The starting design is a nanobody modelled against a helical surface of prefoldin subunit beta from Candidatus Parvarchaeota. Every structure and binding outcome here comes from prediction, and nothing has been measured.

Target sequence: MNKEEEYETLRQQLQLNTAQKQNLQLQYNELKKTLEEVEKTPDSEELYELVGQILIKKDKKTILEGLKDKVDIIEFRLKSVDKALSSDTQKLQELQKELDKSE

Starting nanobody: EVQLVESGGGLVQPGGSLTLSCAASGSIFGKFDIAWYRQAPGKKRELVAGILDDGSEYYMDSVKGRFTISRDNAKNSVYLQMNSLRAEDTAVYYCAAYLYLNGRFEYDYWGQGTLVTVSS

Numbering is sequential along each chain, with no antibody scheme applied. The binder's Asp33 (CDR1) and Asp53 (CDR2) form salt bridges with target Arg77. In CDR3, Tyr98, Tyr100 and Phe105 cover target Leu24, Ile73 and Ile74, while the loop's backbone hydrogen-bonds to target residues including Asn23 and Gln27. Framework residues Tyr37, Arg45 and Trp110 gather around target Asp69.

Each candidate is made from and compared with the best design so far, called the reference. Edited residues always belong to the binder.

## Candidate 1: Tyr58 to Lys, Tyr100 to Phe

Tyr58 in CDR2 rests on target Phe76, and Tyr100 in CDR3 lies against target Leu24 and Arg77. With both edits, the modelled interface improves greatly, and this becomes the reference.

Lys58 still meets Phe76, while Phe100 keeps the old partners and adds target Ile73 and Ile74. Nearby contacts rearrange: binder Asp33 and Ser56 reach target Ile73 and Phe76 respectively, and binder Arg104 loses its salt bridge to target Glu30. Dropping the hydroxyl probably lets ring 100 settle into a nonpolar patch, though either edit could account for the gain.

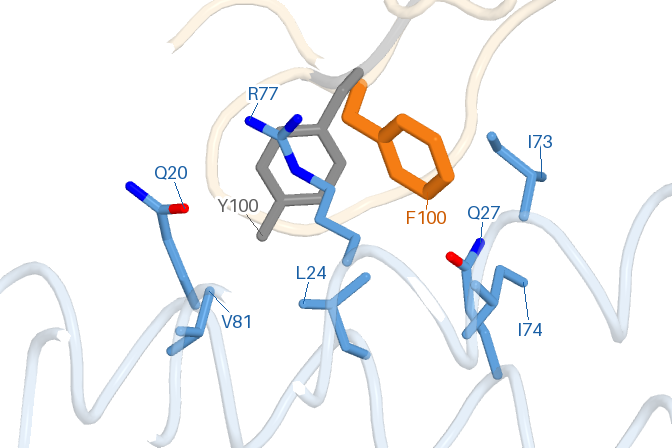
Tyr100 to Phe, with the old side chain in gray, the new one in orange, and target residues including Leu24, Ile73, Ile74 and Arg77 in blue. In every panel, a dashed line is a polar contact in that particular model; some don't hold up in repeat predictions, and the text doesn't count them.

## Candidate 2: Asp53 to Ser, Tyr98 to Leu

Asp53 pairs with target Arg77, and Tyr98 leans on target Ile73. This candidate is predicted to bind far worse, so the reference stays.

It cannot be placed reliably on the target, which leaves no new contacts to read. Losing a charge pair and an aromatic surface together is a plausible cause, but their shares cannot be separated.

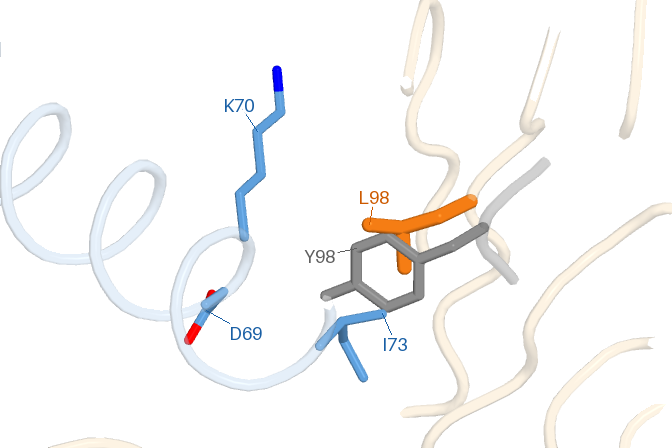
Tyr98 to Leu beside target Asp69, Lys70 and Ile73.

## Candidate 3: Glu57 to Leu

Glu57 in CDR2 only grazes target Phe76. Predicted affinity is essentially unchanged, and the edit is not kept.

Leucine makes the same marginal contact, and elsewhere binder Tyr37 gains a hydrogen bond to the backbone of target Asp69. Position 57 seems too peripheral for a greasier side chain to bury much surface.

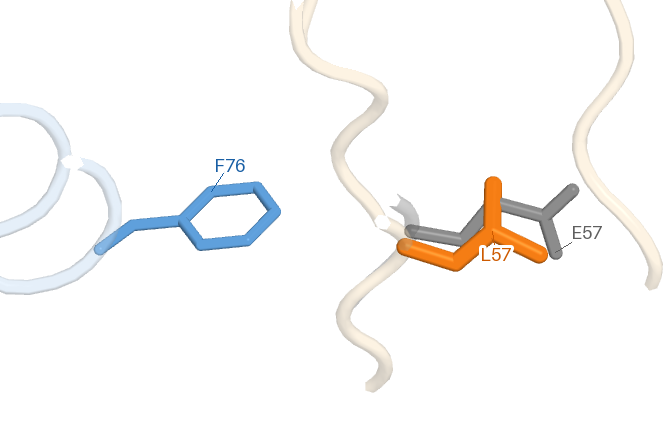
Glu57 to Leu near target Phe76.

## Candidate 4: Arg104 to Gln

Arg104 in CDR3 lies along target Asn23 and Gln27. The edit is predicted to strengthen binding and is carried forward in a new reference.

Gln104 hydrogen-bonds to Gln27, although the backbone hydrogen bond between binder Gly103 and target Leu24 disappears. The arginine has no salt bridge in the preceding reference, so a neutral amide may be a better match for these uncharged neighbours.

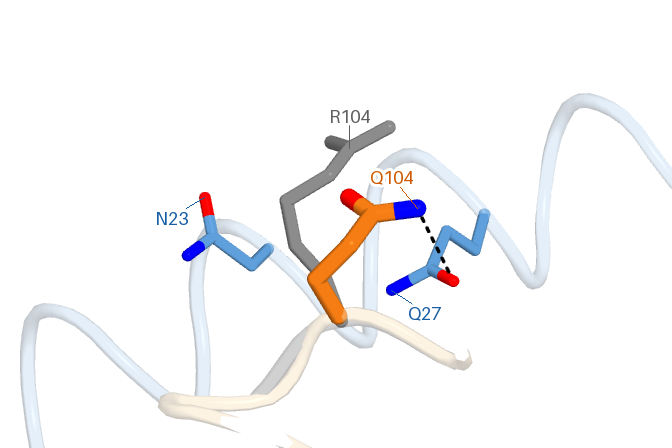
Arg104 to Gln with target Asn23 and Gln27.

## Candidate 5: Asp54 to Asn, Glu57 to Leu

In CDR2, Asp54 hydrogen-bonds to target Ser80 and Glu57 skims target Phe76. The modelled interface is about as good as before, and neither edit is adopted.

Asn54 keeps the bond to Ser80, and Leu57 remains at the fringe. The Ser80 contact apparently does not need a negative charge.

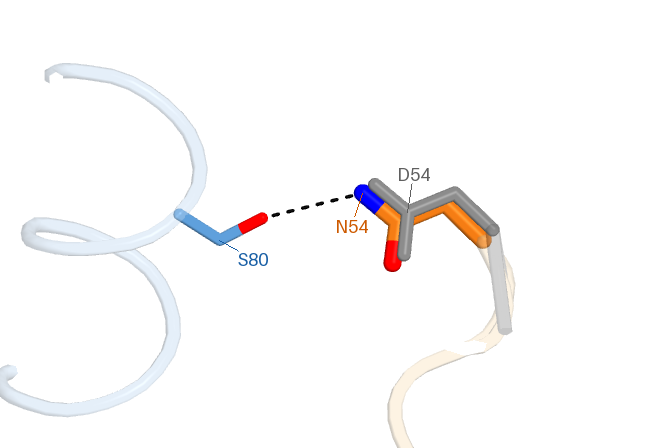
Asp54 to Asn next to target Ser80.

## Candidate 6: Phe32 to Leu, Asn102 to Ile

Phe32 in CDR1 has no consistent contact with the target, while Asn102 in CDR3 makes a backbone hydrogen bond to target Asn23. Predicted affinity decreases sharply, and the reference stands.

No dependable binding geometry emerges. Phe32 might support the loops from within, or the branched isoleucine might distort the CDR3 turn, and this pair alone cannot distinguish the two.

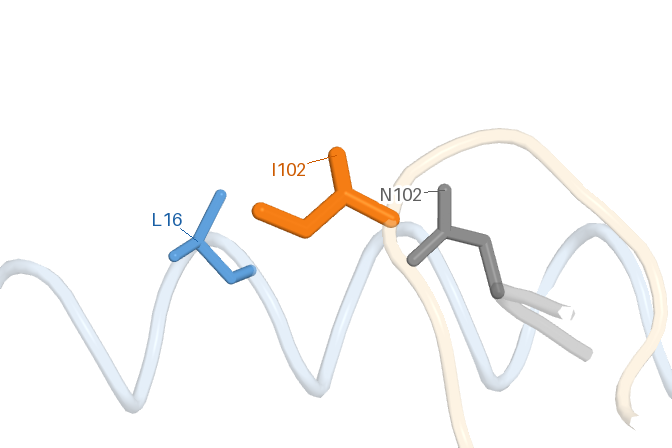
Asn102 to Ile, shown with target Leu16.

## Candidate 7: Asn102 to Ile, Gln104 to Ile

Asn102 bonds through its backbone to target Asn23, and Gln104 hydrogen-bonds to target Gln27. Together the edits are predicted to weaken binding, and they are set aside.

Ile102 keeps the backbone bond and touches target Ala19. Ile104 sits against Asn23 but gives up the bond to Gln27. The added nonpolar contact seems not to repay the cost, which could be that lost bond or strain at position 102.

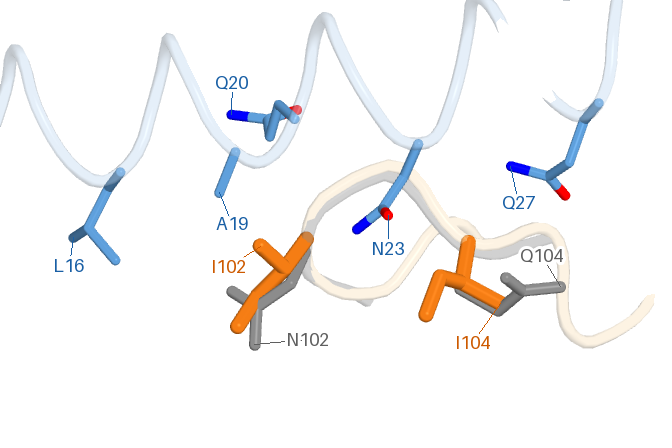
Asn102 to Ile and Gln104 to Ile facing target residues including Ala19, Asn23 and Gln27.

## Candidate 8: Lys58 to Val, Gln104 to Ser

Lys58 lies against target Phe76, and Gln104 has its hydrogen bond to target Gln27. The modelled interface deteriorates badly, so both edits are dropped.

Val58 still contacts Phe76, but Ser104 hardly reaches Gln27. The binder shifts, separating its Asp54 from target Ser80 and its Phe100 from target Ile73. Shorter side chains at these separate sites may hold the orientation less well, though neither can be blamed alone.

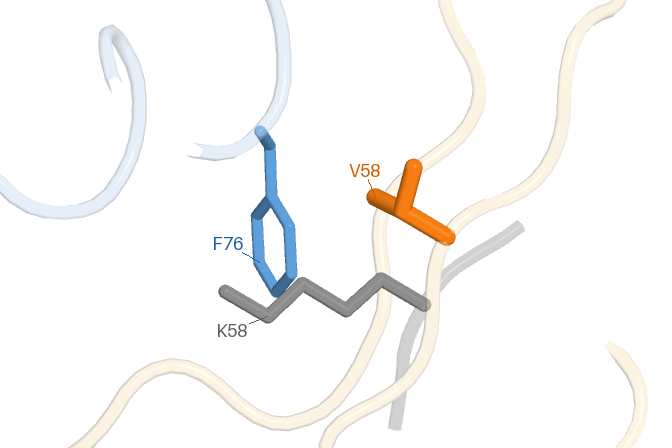
Lys58 to Val against target Phe76.

## Candidate 9: Asp53 to Glu, Phe100 to Glu

Asp53 forms a salt bridge with target Arg77, and Phe100 nestles among target Leu24, Ile73, Ile74 and Arg77. The pair is predicted to destabilize the complex severely and is discarded.

The prediction settles on no trustworthy placement. A carboxylate in the nonpolar site of Phe100 would be costly to strip of water, even with Arg77 close by. The longer acid at 53 may also upset the salt bridge.

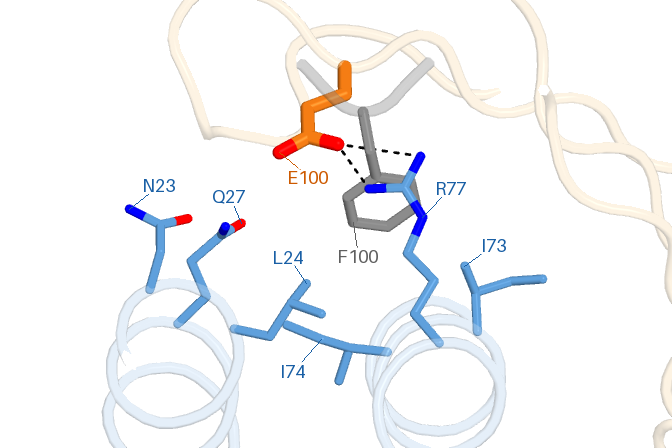
Phe100 to Glu among target residues including Leu24, Ile73, Ile74 and Arg77.

## Candidate 10: Asn102 to Ile

Here Asn102, with its backbone hydrogen bond to target Asn23, is changed alone. The result is predicted to bind far worse, and the reference is retained.

Its position on the target is uncertain. This edit is therefore enough to explain candidate 6. Asparagine readily adopts turn conformations that beta-branched isoleucine disfavors, so loop shape is a likely cause. The milder loss in candidate 7 suggests that Ile104 partly compensates.

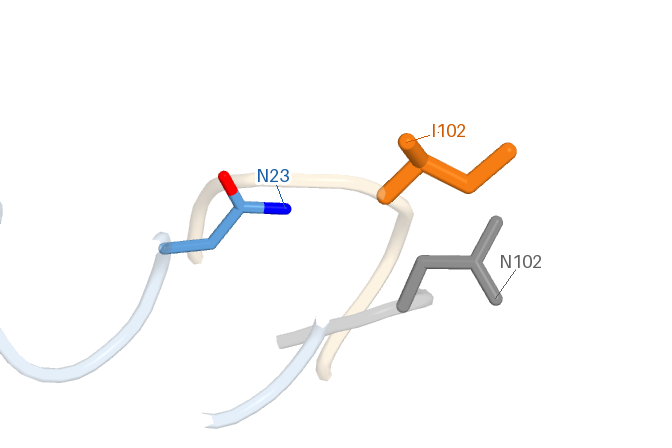
Asn102 to Ile near target Asn23, with the variant laid onto the reference's pose.

## Candidate 11: Gln104 to Tyr, Phe105 to Gln

Gln104 hydrogen-bonds to target Gln27, as does the backbone of Phe105, which also rests on target Lys70. There is a large decrease in predicted affinity, and neither edit survives.

Tyr104 touches Gln27 without the hydrogen bond. Gln105 keeps the backbone bond but loses Lys70. A polar amide may be a poor cover for the lysine's hydrocarbon stem, although the tyrosine could contribute to the loss too.

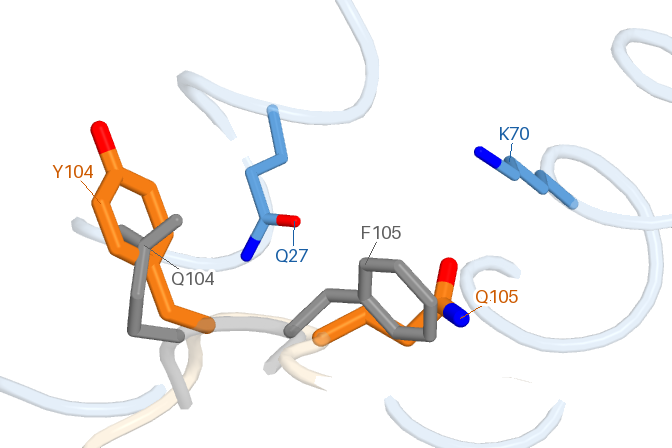
Phe105 to Gln and Gln104 to Tyr with target Gln27 and Lys70.

## Candidate 12: Asp33 to Asn, Tyr98 to Phe

Both old residues touch target Ile73, and Asp33 also pairs with target Arg77. These edits are predicted to weaken binding greatly, leaving the reference in place.

No reliable complex is obtained, although the side chains change little in shape. Neutralizing a partner of Arg77 is an obvious suspect, but the hydroxyl of Tyr98 may matter as well.

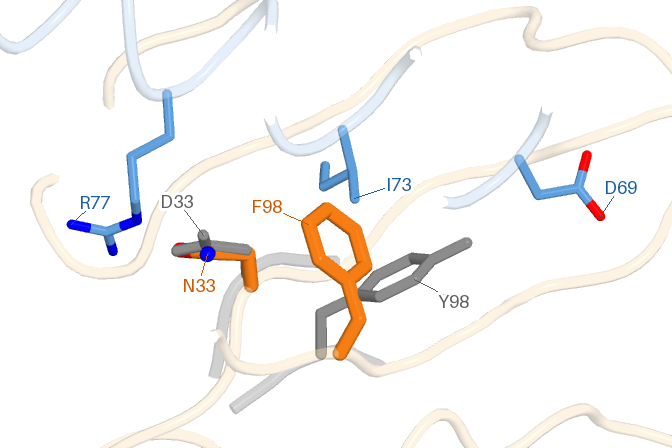
Tyr98 to Phe and Asp33 to Asn, laid onto the reference's pose beside target Asp69, Ile73 and Arg77.

## Candidate 13: Ser56 to Asn, Phe100 to Trp

Ser56 in CDR2 brushes target Phe76 and Ser80, while Phe100 contacts target Leu24, Ile73, Ile74 and Arg77. The modelled interface deteriorates, and the candidate is passed over.

Asn56 gains a hydrogen bond to Ser80, but Trp100 loses Ile73. Binder Gln104 also trades its hydrogen bond to target Gln27 for simple contact. The larger ring may fit the patch less neatly and nudge the loop, though its effect is not isolated.

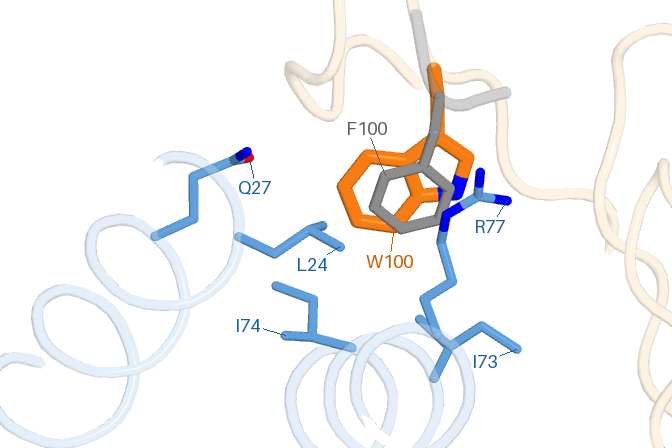
Phe100 to Trp amid target Leu24, Gln27, Ile73, Ile74 and Arg77.

## Candidate 14: Gln104 to Ile, Phe105 to Leu

Gln104 and the backbone of Phe105 hydrogen-bond to target Gln27, and Phe105 lies against target Lys70. This combination is predicted to stabilize the complex, and it becomes the reference.

Ile104 fits against both target Asn23 and Gln27, while Leu105 preserves the backbone bond and the Lys70 contact. Close packing can apparently replace the hydrogen bond at 104, and position 105 need not be aromatic. The gain belongs to the pair, since neither edit is tried alone on this background.

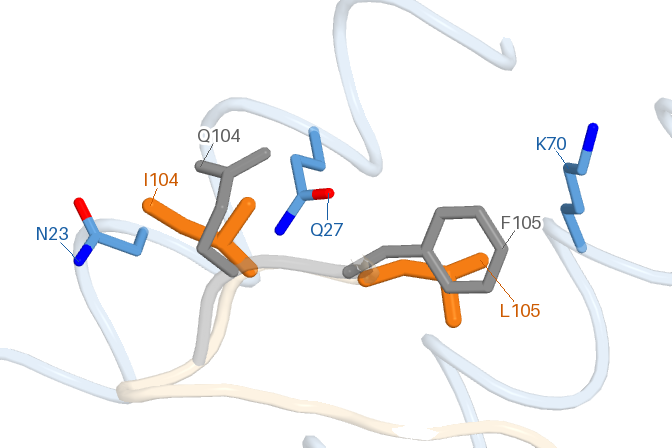
Phe105 to Leu and Gln104 to Ile alongside target Asn23, Gln27 and Lys70.

## Candidate 15: Ile28 to Asp

Ile28 in CDR1 makes no lasting contact with the target. The candidate is predicted to bind about as well as the reference and is not taken up.

Asp28 is equally uninvolved, which probably explains why so large a chemical change has so little effect.

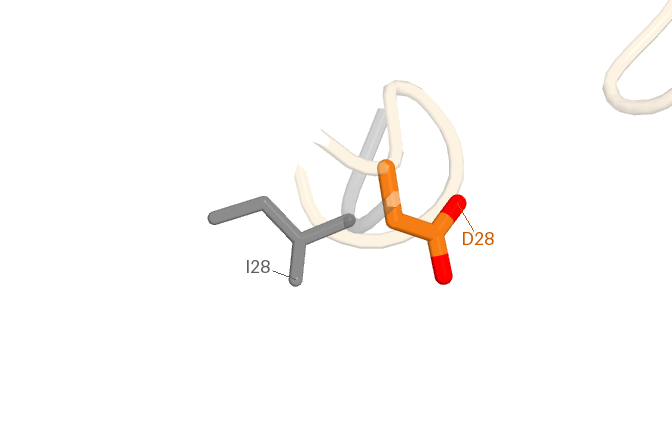
Ile28 to Asp, with no target residue close enough to be drawn.

## Candidate 16: Asp108 to Glu

Asp108 in CDR3 is just within reach of target Lys70. Predicted affinity holds roughly level, so the aspartate stays.

The longer Glu108 forms a salt bridge with Lys70, and binder Tyr37 gains a hydrogen bond to the backbone of target Asp69. These contacts do not explain the flat result. Possibly the cost of desolvating and ordering flexible charged side chains cancels their attraction.

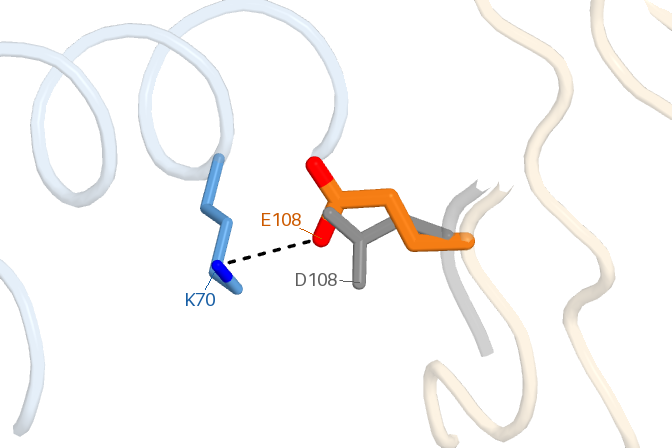
Asp108 to Glu beside target Lys70.

## Candidate 17: Leu52 to Tyr, Asp53 to Glu

In CDR2, Leu52 touches target Phe76 and Asp53 pairs with target Arg77. The edits are predicted to destabilize the complex heavily and are rejected.

The binder has no well-defined placement. Tyrosine may crowd the helix, or glutamate may carry the charge past its best position. Every candidate that alters Asp53 fares badly, but each also carries another edit.

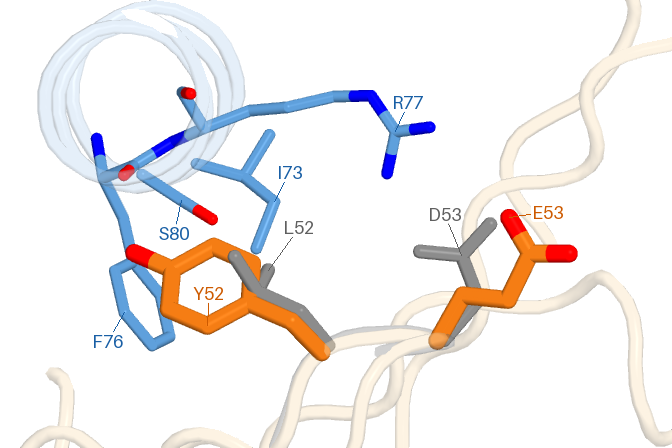
Leu52 to Tyr and Asp53 to Glu, laid onto the reference's pose near target Ile73, Phe76, Arg77 and Ser80.

## Candidate 18: Phe32 to Leu, Glu57 to Leu

Phe32 has no regular partner on the target, and Glu57 only glances off target Phe76. The modelled interface neither improves nor deteriorates appreciably, and the reference is unchanged.

Leu32 stays clear of the target, and Leu57 remains marginal. The tolerance at 32 supports the inference that Asn102 to Ile drives the loss in candidate 6.

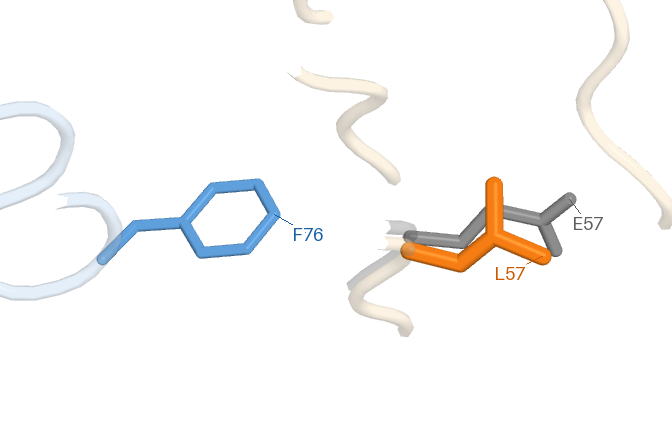
Glu57 to Leu, shown with target Phe76.

## Candidate 19: Leu105 to Gln

Leu105 rests on target Lys70 and bonds through its backbone to target Gln27. Predicted affinity decreases steeply, and leucine is kept.

Gln105 retains the backbone bond but loses Lys70, as in candidate 11. In the framework, Arg45 loses its salt bridge to target Glu65 and Lys44 approaches the like-charged target Lys68, although Tyr37 gains a bond to the backbone of target Asp69. This time the edit stands alone, and it suggests that a nonpolar side chain at 105 helps seat the binder.

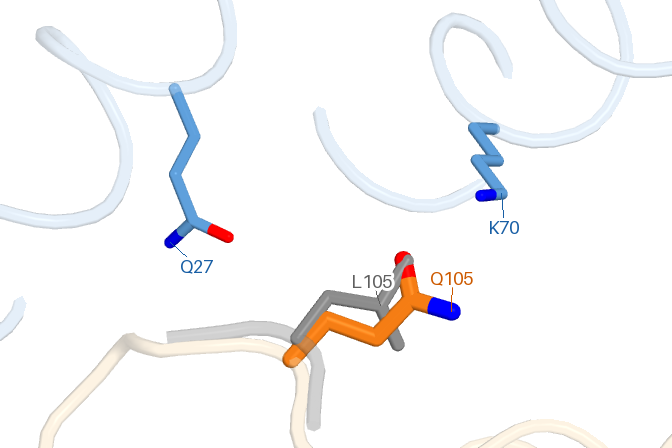
Leu105 to Gln with target Gln27 and Lys70.

## The final design and what the target wants

The best design overall is candidate 14: EVQLVESGGGLVQPGGSLTLSCAASGSIFGKFDIAWYRQAPGKKRELVAGILDDGSEKYMDSVKGRFTISRDNAKNSVYLQMNSLRAEDTAVYYCAAYLFLNGILEYDYWGQGTLVTVSS

It differs from the start by Tyr58 to Lys, Tyr100 to Phe, Arg104 to Ile and Phe105 to Leu. It is predicted to bind far better than the starting nanobody, with moderate confidence in the modelled interface.

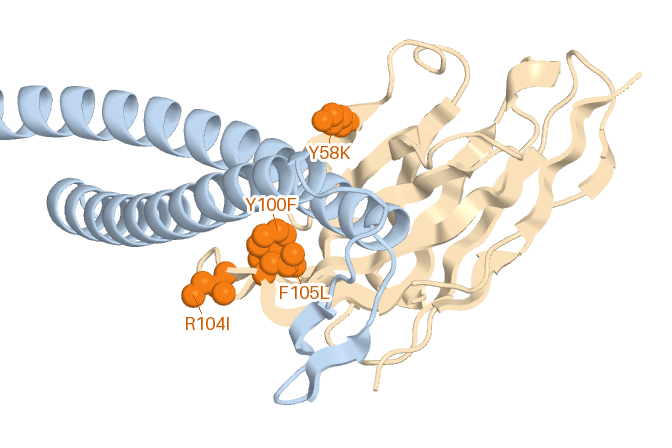
The final complex, with the target in pale blue, the binder in pale orange, and side chains that differ from the start as orange spheres.

The predictions favor a binder that covers target Leu24, Ile73 and Ile74 with nonpolar surface while flanking target Arg77 with short acids. That means Phe100 and Tyr98 on the patch, and Asp33 and Asp53 at the arginine. Candidates with a charge or a larger ring at 100, or with changes at 33, 53 or 98, all fare worse, though this evidence comes from paired edits.

Along CDR3, the predictions favor Asn102, probably for its turn geometry, and a hydrophobic residue such as Leu or Phe at 105 against target Lys70. Isoleucine at 102 and glutamine at 105 are the clearest things to avoid, since each is very damaging alone. At 104, neutral Gln does better than Arg, and Ile paired with Leu105 does better still.

Around this core, the final model has binder Leu52, Ser56 and Lys58 on target Phe76, a hydrogen bond from position 54 to target Ser80, and framework Arg45 paired with target Glu65 and Asp69. The edits tried at binder positions 28, 32, 54, 57 and 108 make little predicted difference, even when they add a salt bridge.